The target is the RelE toxin of an addiction module from Alphaproteobacteria.

Target: MDKAPVHTVVATLAFQKRAKALGVSEAELNAIYDLYQSNPGFGKVEPRTGGLRKGRVAKAATGKSGGYRVFSFFADAANPVFLLWMIDKTDDDSLTGEQKNAFKAALAKLKKELRK

Starting nanobody, numbered sequentially along the chain: QVQLVESGGGSVQAGGSLRLSCAASGSDFSPYGMGWFRQAPGKEREGVAALRIIRGSAYYANSVKGRFTVSLDNAKNTVYLQMNSLKPEDTALYYCAALFVSKNKDDNDVAIIYWGQGTQVTVSA

Predicted starting complex, target first:
């Protein structure tokens, strides 16, 4: 068995509060954390956000559709993956332009801190 | 489509052992991980043990460390939960879950969590 690195996942307070507001169960959250520990680059970069990734998580419950979008930042393998925000697919398809601008500014600050 | 079927539940006296099985069926089965969760009446579902198949590691809740062991039989697409030194507080409906990543019709990766229907474990004093 190859020595499997456990990648560090940092769930921000905003992410945790958002997940609680959406009613995401502890079981679902643990599964999401395991996903990013195993695949820190999960998702595609959203345009005009400075590197924010959108990850798609589906609810596979019988007779249900829907899911979540997890917004993360992963600079490189030497750094944690940051879980920054979450939306319920049924409420929104993507971030607003205002939200994208806010994340671009926040990521610019985070990138400066990671360079130090 | 993946289907998960739990088995091996039942009644046992405190100190006893049970082995739960979670068999996966459907198309080619290559999960990122599989895990066991439990729910006692009136309580929220909690994680018990998980096997990170791609990473090759296991996780255990503190309440079951040293007593429970999760394992995988790849040939049978089956995950096991060996439960030893059972306590009445282990009484719950036990669920298997599996995490996959696949592509949707737009070629975007989607993480999917499948759940089984559960198997009852009852531990009497």
């Amino acid at each position: 068995m190859d020595k499997a690195p456990v990648h560090t996942v940092v769930a921000t307070l905003a992410f945790q509060k958002r997940a609680k507001a959406l009613g995401v169960s502890e079981a679902e959250l643990n599964a999401i954390y395991d996903l990013y520990q195993s695949n820190p680059g999960f998702g595609k970069v959203e345009p005009r956000t400075g590197g924010l990734r959108k990850g798609r998580v589906a609810k596979a419950a019988t007779g249900k559709s829907g899911g979540y979008r997890v917004f993360s930042f992963f600079a490189d393998a030497a750094n944690p993956v940051f879980l920054l925000w979450m939306i319920d697919k049924t409420d929104d398809d993507s971030l607003t332009g205002e939200q994208k601008n806010a994340f671009k500014a926040a990521l610019a600050k985070l990138k400066k801190e990671l360079r130090k | 489509q993946v289907q998960l079927v739990e088995s091996g539940g039942g009644s046992v006296q405190a100190g006893g052992s049970l082995r739960l099985s979670c068999a996966a069926s459907g198309s080619d089965f290559s999960p990122y991980g599989m895990g066991w969760f439990r729910q006692a009446p009136g309580k929220e579902r909690e994680g018990v043990a998980a096997l990170r198949i791609i990473r090759g590691s296991a996780y255990y809740a503190n309440s079951v460390k040293g007593r429970f062991t999760v394992s995988l039989d790849n040939a049978k697409n089956t995950v096991y939960l060996q439960m030893n030194s059972l306590k009445p507080e282990d009484t719950a409906l036990y669920y298997c879950a599996a995490l996959f990543v696949s592509k949707n019709k737009d070629d975007n990766d989607v993480a999917i969590i499948y759940w089984g229907q559960g198997t009852q474990v009852t531990v009497s004093a």

Everything said here about structure or binding is a computed prediction, and nothing was measured.

## Arginine 55, asparagine 108, isoleucine 113 and tyrosine 114

The first candidate changed the starting nanobody, the first baseline, at four places: arginine 55 to lysine in CDR2, and asparagine 108 to serine, isoleucine 113 to aspartate and tyrosine 114 to asparagine in CDR3. Arg55 hydrogen-bonded to the backbone of the target's Pro5 and Gln37 and packed against Ser38. Asn108 hydrogen-bonded to Lys44 and lay on Arg56, Ile113 covered Ala31, and Tyr114 had no lasting contact.

With all four mutations, the interface was predicted to be less stable, and the baseline stayed. The model no longer placed the complex confidently, so there are no new contacts to read. An acidic residue facing Ala31 is a plausible culprit, but the four changes cannot be separated.

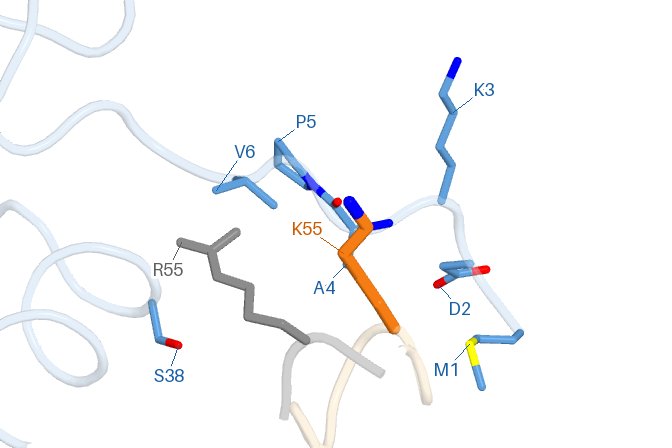
Close-up of arginine 55 to lysine laid onto the earlier pose, near target residues Pro5 and Ser38, with the old side chain gray, the new one orange and the target blue. Dashes in these pictures mark polar contacts in a single prediction; the text goes by what most predictions agree on, which may be fewer bonds.

## Aspartate 107 to isoleucine

Asp107, in CDR3, made only glancing contact with the target's Lys44. This candidate replaced it with isoleucine.

Against the baseline, the mutation was predicted to leave a poorer binder, so it was dropped. Again the model gave no dependable placement. Losing a negative charge near a lysine may have hurt, though so slight a contact hardly explains the result.

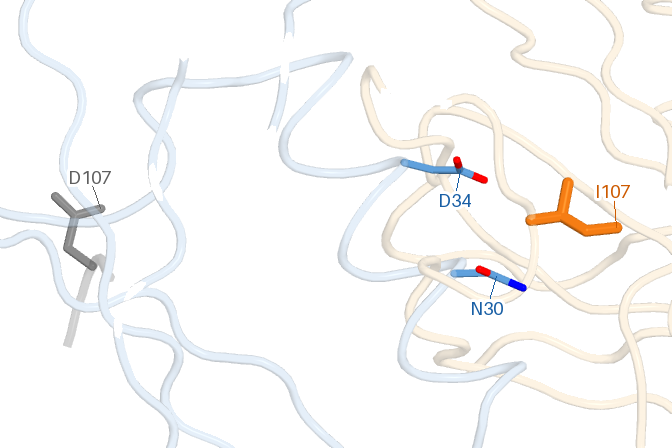
Close-up of aspartate 107 to isoleucine laid onto the earlier pose, with target residues Asn30 and Asp34.

## Arginine 55 to serine

Here Arg55 was changed alone. In the baseline it still held the backbone of the target's Pro5 and Gln37 and packed on Ser38.

The candidate's predicted affinity was lower than the baseline's, and arginine was kept. No trustworthy pose emerged. Serine is too short to reach everything arginine had touched, which probably accounts for at least part of the loss.

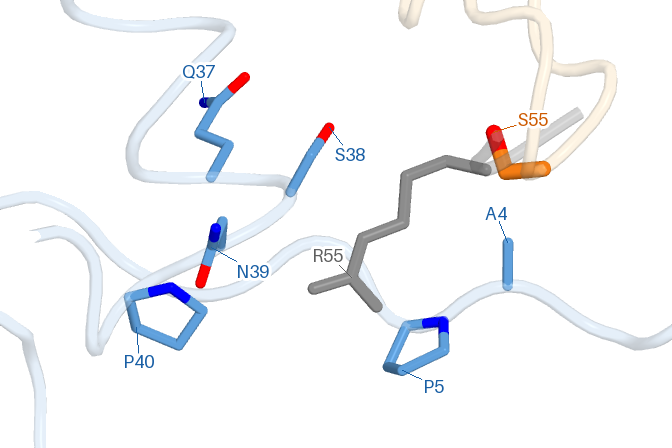
Close-up of arginine 55 to serine laid onto the earlier pose, with target residues Pro5, Gln37 and Ser38.

## Isoleucine 113 to tryptophan

Ile113, near the end of CDR3, packed on the target's Ala31. The mutation put tryptophan there.

The interface was predicted to be far more stable, and tryptophan 113 entered the baseline. Trp113 packed across Glu28, Ala31, Ala58 and Ala60, and its side chain hydrogen-bonded to the backbone of Ala58. The whole pose shifted: Tyr32 now met Leu35, Phe37 met Ala60 and Ala50 met Ala27, while Tyr32 lost its hydrogen bond to Asn39, Arg55 its packing on Ser38 and Leu99 its packing on Leu35. The likely reason is that a broad aromatic side chain covers a patch of small alanines better than isoleucine can.

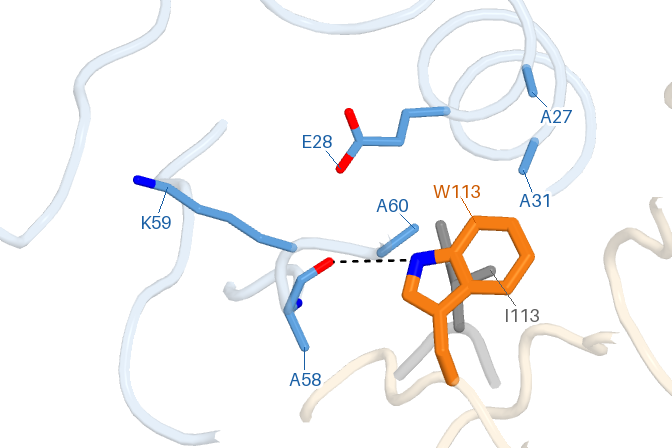
Close-up of isoleucine 113 to tryptophan, with target residues Glu28, Ala31, Ala58 and Ala60.

## Arginine 52 to glycine

In the new baseline, Arg52 of CDR2 formed a salt bridge with the target's Asp34, hydrogen-bonded to Gln37 and packed on Asn30 and Asp34. This candidate cut it back to glycine.

The model expected a poorer binder than the baseline, and Arg52 stayed. Gly52 only grazed Asp34. Tyr32 picked up packing on Asp34, Arg55 on Gln37 and Ile112 on Ala58, but these gains apparently did not make up for the lost charge pairing.

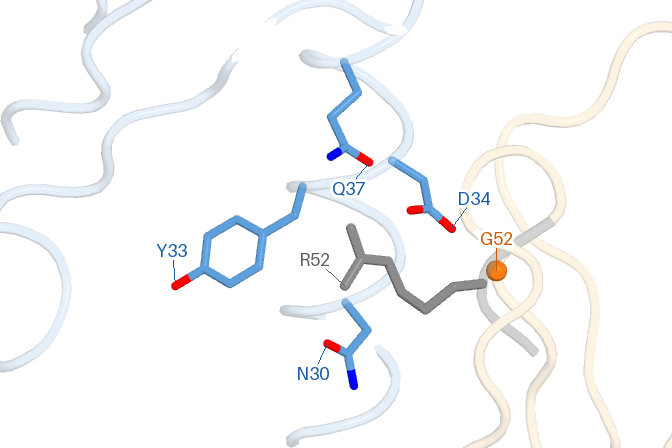
Close-up of arginine 52 to glycine, with target residues Asn30, Asp34 and Gln37.

## Arginine 55 to glutamine

Since the pose shifted, Arg55 had done little more than brush the target's Gln37. Glutamine took its place here.

Predicted affinity was neither raised nor lowered, and the baseline kept its arginine. Gln55 touched Gln37 just as lightly, so a small effect is what one would expect.

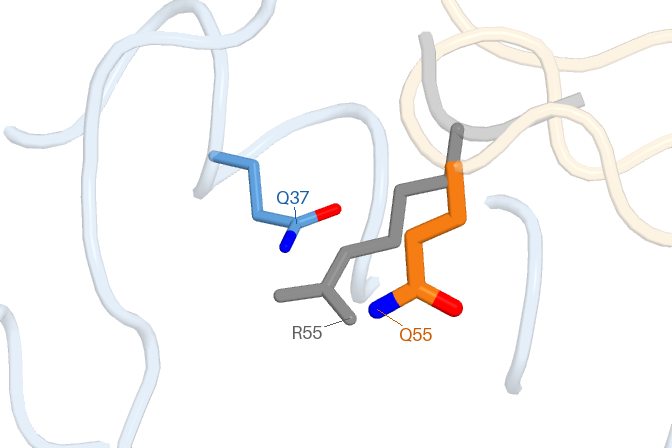
Close-up of arginine 55 to glutamine, with target residue Gln37.

## Tyrosine 59 to phenylalanine

Tyr59, at the end of CDR2, packed on the target's Glu26 and Ala27. The mutation removed only its hydroxyl group.

The interface was predicted to be about as stable as before, and tyrosine remained. Phe59 still packed on Glu26, though no longer on Ala27. The aromatic ring probably does most of the work here, as the hydroxyl had no hydrogen bond to the target.

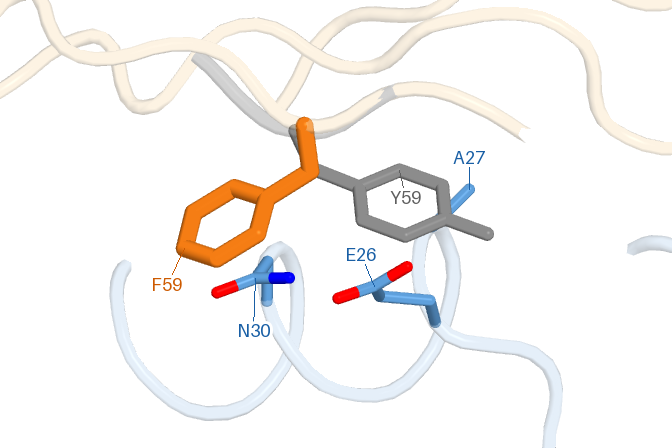
Close-up of tyrosine 59 to phenylalanine, with target residues Glu26, Ala27 and Asn30.

## Phenylalanine 29, leucine 51, aspartate 109 and alanine 111

This candidate combined phenylalanine 29 to tryptophan in CDR1, leucine 51 to tyrosine in CDR2, and aspartate 109 to methionine and alanine 111 to valine in CDR3. Phe29 and Leu51 only skimmed the target, at Met1 and Asp34. Asp109 packed on Phe42. Ala111 packed on Val57 and shared backbone hydrogen bonds with Arg56 and Ala58.

Together the four were predicted to make a far poorer binder, and none was kept. The complex could not be placed reliably. Added bulk at closely packed CDR3 positions may be to blame, but nothing here isolates one mutation.

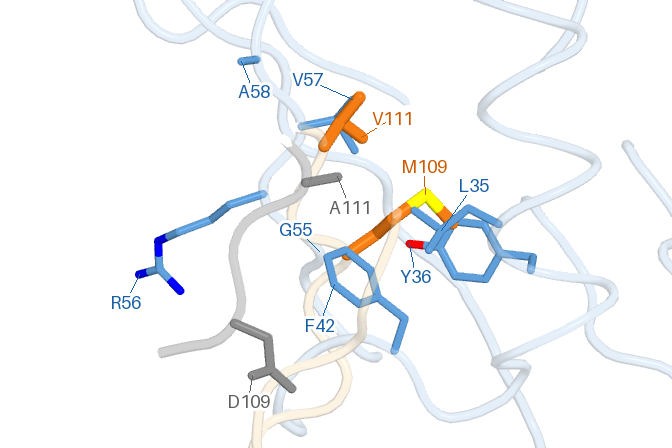
Close-up of alanine 111 to valine and aspartate 109 to methionine laid onto the earlier pose, with target residues Phe42, Arg56, Val57 and Ala58.

## Arginine 52, valine 101, valine 110 and tryptophan 113

Four mutations came together again: arginine 52 to asparagine, valine 101 to isoleucine, valine 110 to tyrosine and tryptophan 113 to valine. Arg52 held the target's Asp34, Asn30 and Gln37 as before. Val101 packed on Phe42, Val110 on Arg56, and Trp113 on the alanine patch.

Predicted affinity fell far below the baseline's, which stayed unchanged. No pose could be trusted. Shrinking Trp113 would uncover the alanines, a likely contributor, though the shares cannot be divided.

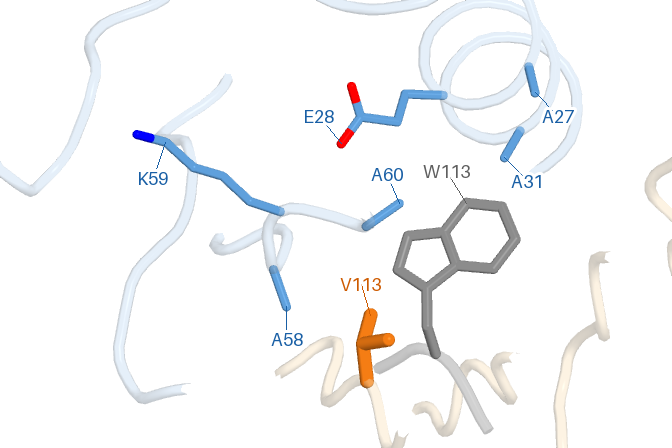
Close-up of tryptophan 113 to valine, with target residues Glu28, Ala31, Ala58 and Ala60.

## Asparagine 108 to serine

Asn108, in CDR3, hydrogen-bonded to the target's Lys44 and packed on Arg56. Serine replaced it, this time alone.

The interface was predicted to be less stable, and asparagine stayed. Ser108 swapped the roles, packing on Lys44 and hydrogen-bonding to Arg56. The contact count of the two looks alike, so the contacts do not clearly explain the loss; serine's smaller size may matter.

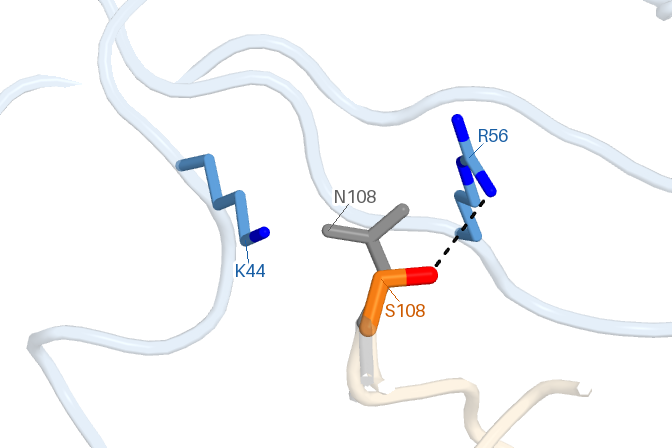
Close-up of asparagine 108 to serine, with target residues Lys44 and Arg56.

## Aspartate 109 to tryptophan

Asp109 packed on the target's Phe42. The mutation set a large aromatic side chain in its place.

The result was predicted to be a far poorer binder than the baseline, and aspartate was retained. Trp109 scarcely met Phe42, and Arg52 lost its hydrogen bond to Gln37. The indole is probably too bulky to settle here.

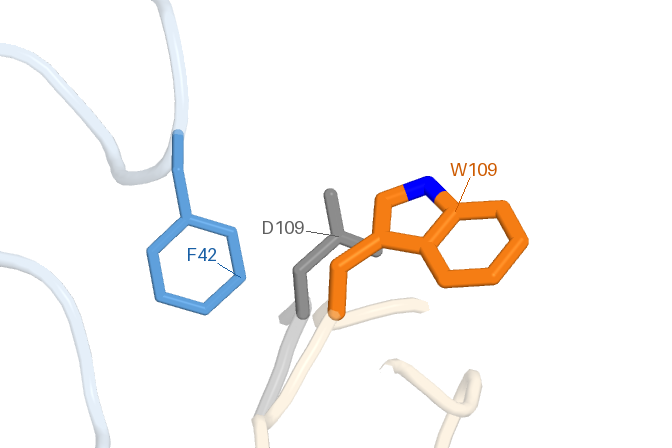
Close-up of aspartate 109 to tryptophan, with target residue Phe42.

## Arginine 55 to serine, on the current baseline

This mutation had been tried on the starting nanobody, where Arg55 was well engaged. Now, beside Trp113, Arg55 merely brushed the target's Gln37.

Predicted affinity was raised, and serine 55 joined tryptophan 113 in the baseline. Ser55 made only faint contact with Met1. With little left for arginine to hold, losing it would cost little; why the change should help is not evident from the contacts.

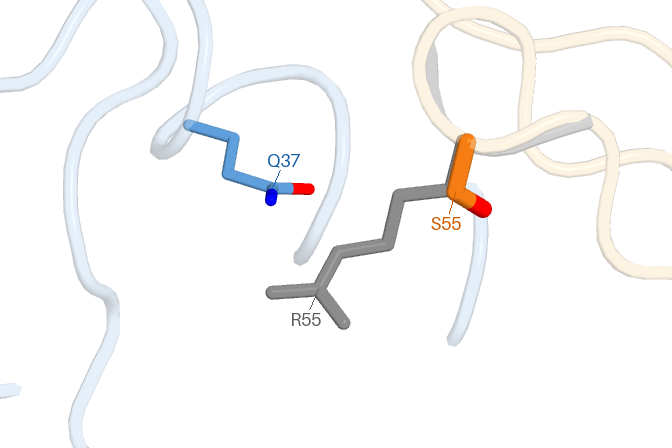
Close-up of arginine 55 to serine, with target residue Gln37.

## Valine 110 to aspartate

Val110, in CDR3, packed on the target's Arg56. Aspartate brought a negative charge to the same spot.

The interface was predicted to be about as stable as before, and valine remained. Asp110 formed a salt bridge with Arg56. The new charge pairing may simply have offset the lost nonpolar packing.

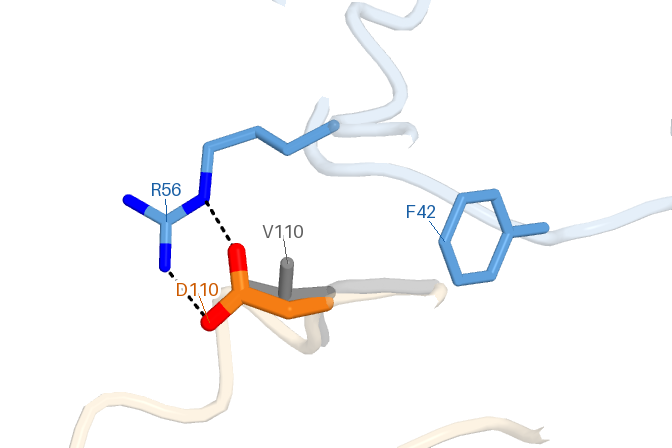
Close-up of valine 110 to aspartate, with target residues Phe42 and Arg56.

## Arginine 52 to asparagine

Arg52 still paired with the target's Asp34, hydrogen-bonded to Gln37 and packed on Asn30 and Asp34. Asparagine was now tested there by itself.

The model again expected a poorer binder, so arginine was kept. Asn52 hydrogen-bonded to both Asp34 and Gln37 and packed on Asp34, but lost Asn30. Being neutral, it could not replace the salt bridge, which is the likeliest reason.

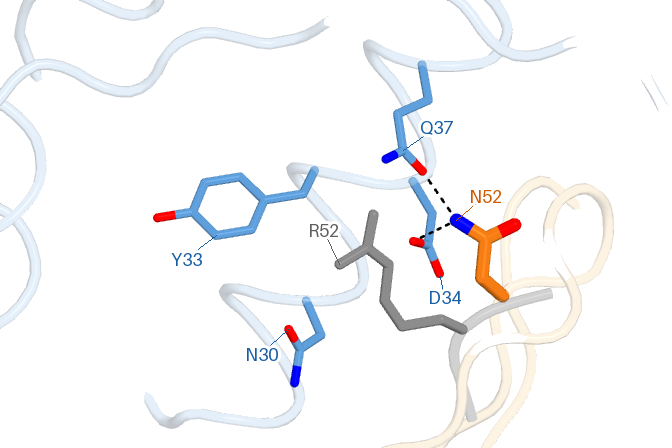
Close-up of arginine 52 to asparagine, with target residues Asn30, Asp34 and Gln37.

## Isoleucine 54 to arginine

Ile54, in CDR2, packed on the target's Val6. This candidate exchanged it for arginine.

Predicted affinity rose, and arginine 54 was added to the baseline alongside Ser55 and Trp113. Arg54 hydrogen-bonded to Ser38, packed on it, and shared a backbone hydrogen bond with Ala4. Ala50 gained Asn30, Arg52 gained Tyr33 and Leu99 gained Ile32, while Arg52 gave up its salt bridge with Asp34. A long polar side chain probably suits Ser38 better than isoleucine.

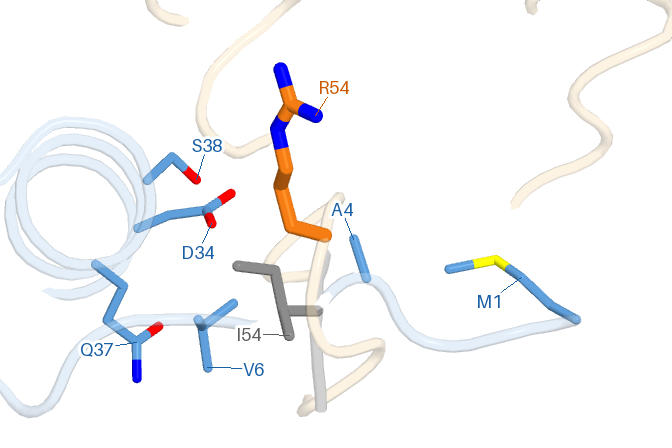
Close-up of isoleucine 54 to arginine, with target residues Ala4, Val6 and Ser38.

## Tyrosine 32, leucine 51, glycine 56 and alanine 111

The mutations here were tyrosine 32 to methionine in CDR1, leucine 51 to arginine and glycine 56 to leucine in CDR2, and alanine 111 to lysine in CDR3. Tyr32 packed on the target's Asp34, Leu35 and Ser38. Leu51 lightly touched Asn30 and Asp34, and Gly56 touched nothing steadily. Ala111 packed on Phe42 and Val57 and shared backbone hydrogen bonds with Arg56 and Ala58.

The interface was predicted to be far less stable, and all four were discarded. No confident placement remained. Lysine 111 would bring a positive charge close to Arg56, a plausible problem, but the group hides each mutation's part.

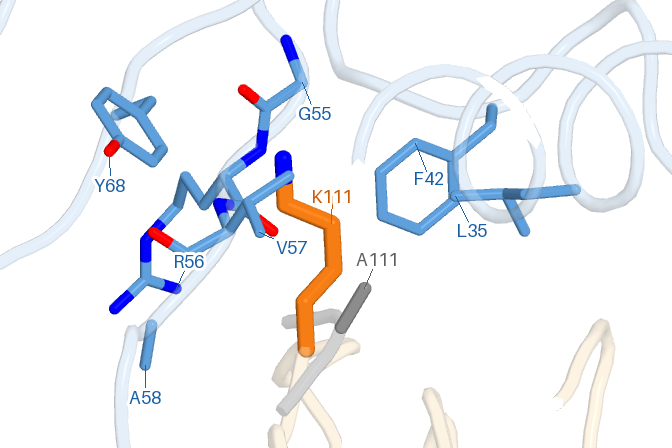
Close-up of alanine 111 to lysine laid onto the earlier pose, with target residues Phe42, Arg56, Val57 and Ala58.

## Tyrosine 32 to valine

Tyr32 was next changed alone, from its packing on the target's Asp34, Leu35 and Ser38 to a small aliphatic residue.

This was predicted to leave a far poorer binder, and tyrosine stayed. Val32 packed only on Leu35. Arg52 recovered its salt bridge with Asp34 and Asp109 gained Gly43 and Lys44, but Ala50 lost Asn30 and Tyr59 lost Glu26 and Ala27. Valine is probably too small to fill the space of the aromatic ring.

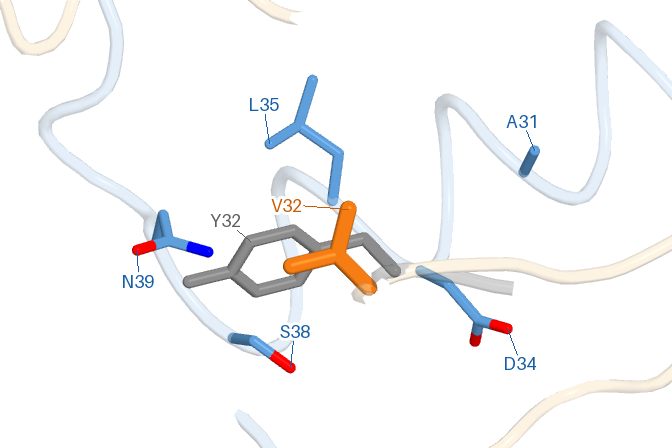
Close-up of tyrosine 32 to valine, with target residues Asp34, Leu35 and Ser38.

## Glycine 33, arginine 52, leucine 99 and asparagine 108

The last candidate joined glycine 33 to serine in CDR1, arginine 52 to glycine in CDR2, and leucine 99 to phenylalanine and asparagine 108 to aspartate in CDR3. The backbone of Gly33 hydrogen-bonded to the target's Asp34. Arg52, no longer in a salt bridge, hydrogen-bonded to Asn30 and Gln37 and packed on Asn30, Tyr33 and Asp34. Leu99 packed on Ala31, Ile32 and Leu35. Asn108 packed on Lys44 and Arg56, with a backbone hydrogen bond to Arg56.

Predicted affinity was raised, and all four mutations were carried forward. Ser33 packed on Asp34, and Gly52 barely reached it. Phe99 covered Ala31, Leu35 and Val57. Asp108 packed on Lys44 and kept the backbone hydrogen bond. Tyr32 regained its hydrogen bond to Asn39 and packed on it; Phe37 traded Glu28 for Ala60, and Ala50 lost Ala27 and Asn30. A larger ring at 99 and a negative charge beside Lys44 are plausible helpers, but the credit cannot be assigned.

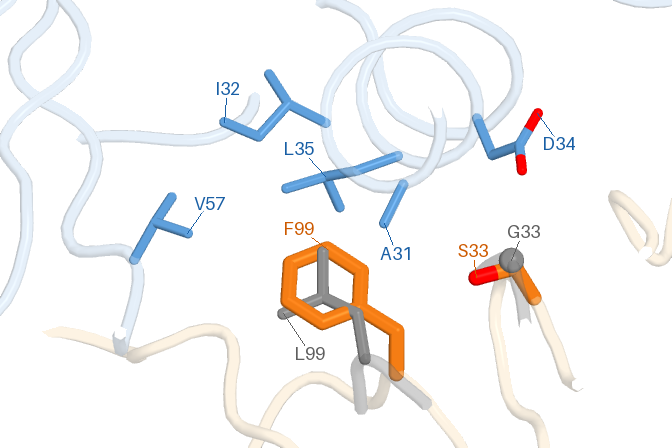
Close-up of leucine 99 to phenylalanine and glycine 33 to serine, with target residues Ala31, Asp34, Leu35 and Val57.

## The final design

This last candidate was the best overall, predicted to bind far better than the starting nanobody. It carries Ser33, Gly52, Arg54, Ser55, Phe99, Asp108 and Trp113.

Final nanobody: QVQLVESGGGSVQAGGSLRLSCAASGSDFSPYSMGWFRQAPGKEREGVAALGIRSGSAYYANSVKGRFTVSLDNAKNTVYLQMNSLKPEDTALYYCAAFFVSKNKDDDDVAIWYWGQGTQVTVSA

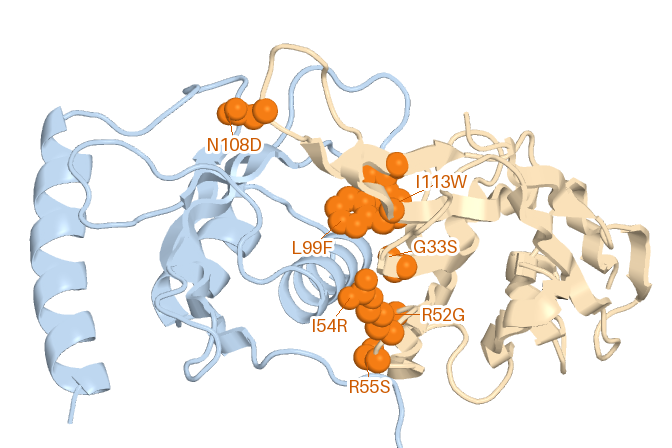
The whole final complex, with the target pale blue, the binder pale orange and the side chains that differ from the start shown as orange spheres.

## What this target wants from a binder

The predictions favor a broad aromatic residue at 113, where tryptophan covers the target's Glu28, Ala31 and Ala60 and hydrogen-bonds to the backbone of Ala58. They also favor tyrosine at 32, against Leu35, Ser38 and Asn39; valine there was far worse. Position 59 wants an aromatic ring, with or without the hydroxyl. Phenylalanine at 99 looks promising over Ala31, Leu35 and Val57, but was tested only in a group.

Around the target's basic Lys44 and Arg56, negative charge seems welcome. Asp107 forms a salt bridge with Arg56 in the final model, and isoleucine there did worse. Aspartate at 108 came in a successful group, whereas serine alone was poorer. Valine and aspartate served equally well at 110. At 109, aspartate is safer than tryptophan. Alanine 111, paired with the target backbone, is best left small, though its replacements were tried only in groups.

CDR2 depends on context. Arginine at 54 suits Ser38. Arginine at 52 was worth keeping while it paired with Asp34; once that salt bridge had gone, glycine was tolerated within a successful group. Serine at 55 hurt in the original pose and helped after the shift, so a position is worth retesting when the pose changes. Above all, the predictions advise against shrinking the aromatic residues at 32 and 113 or forcing bulk into 109.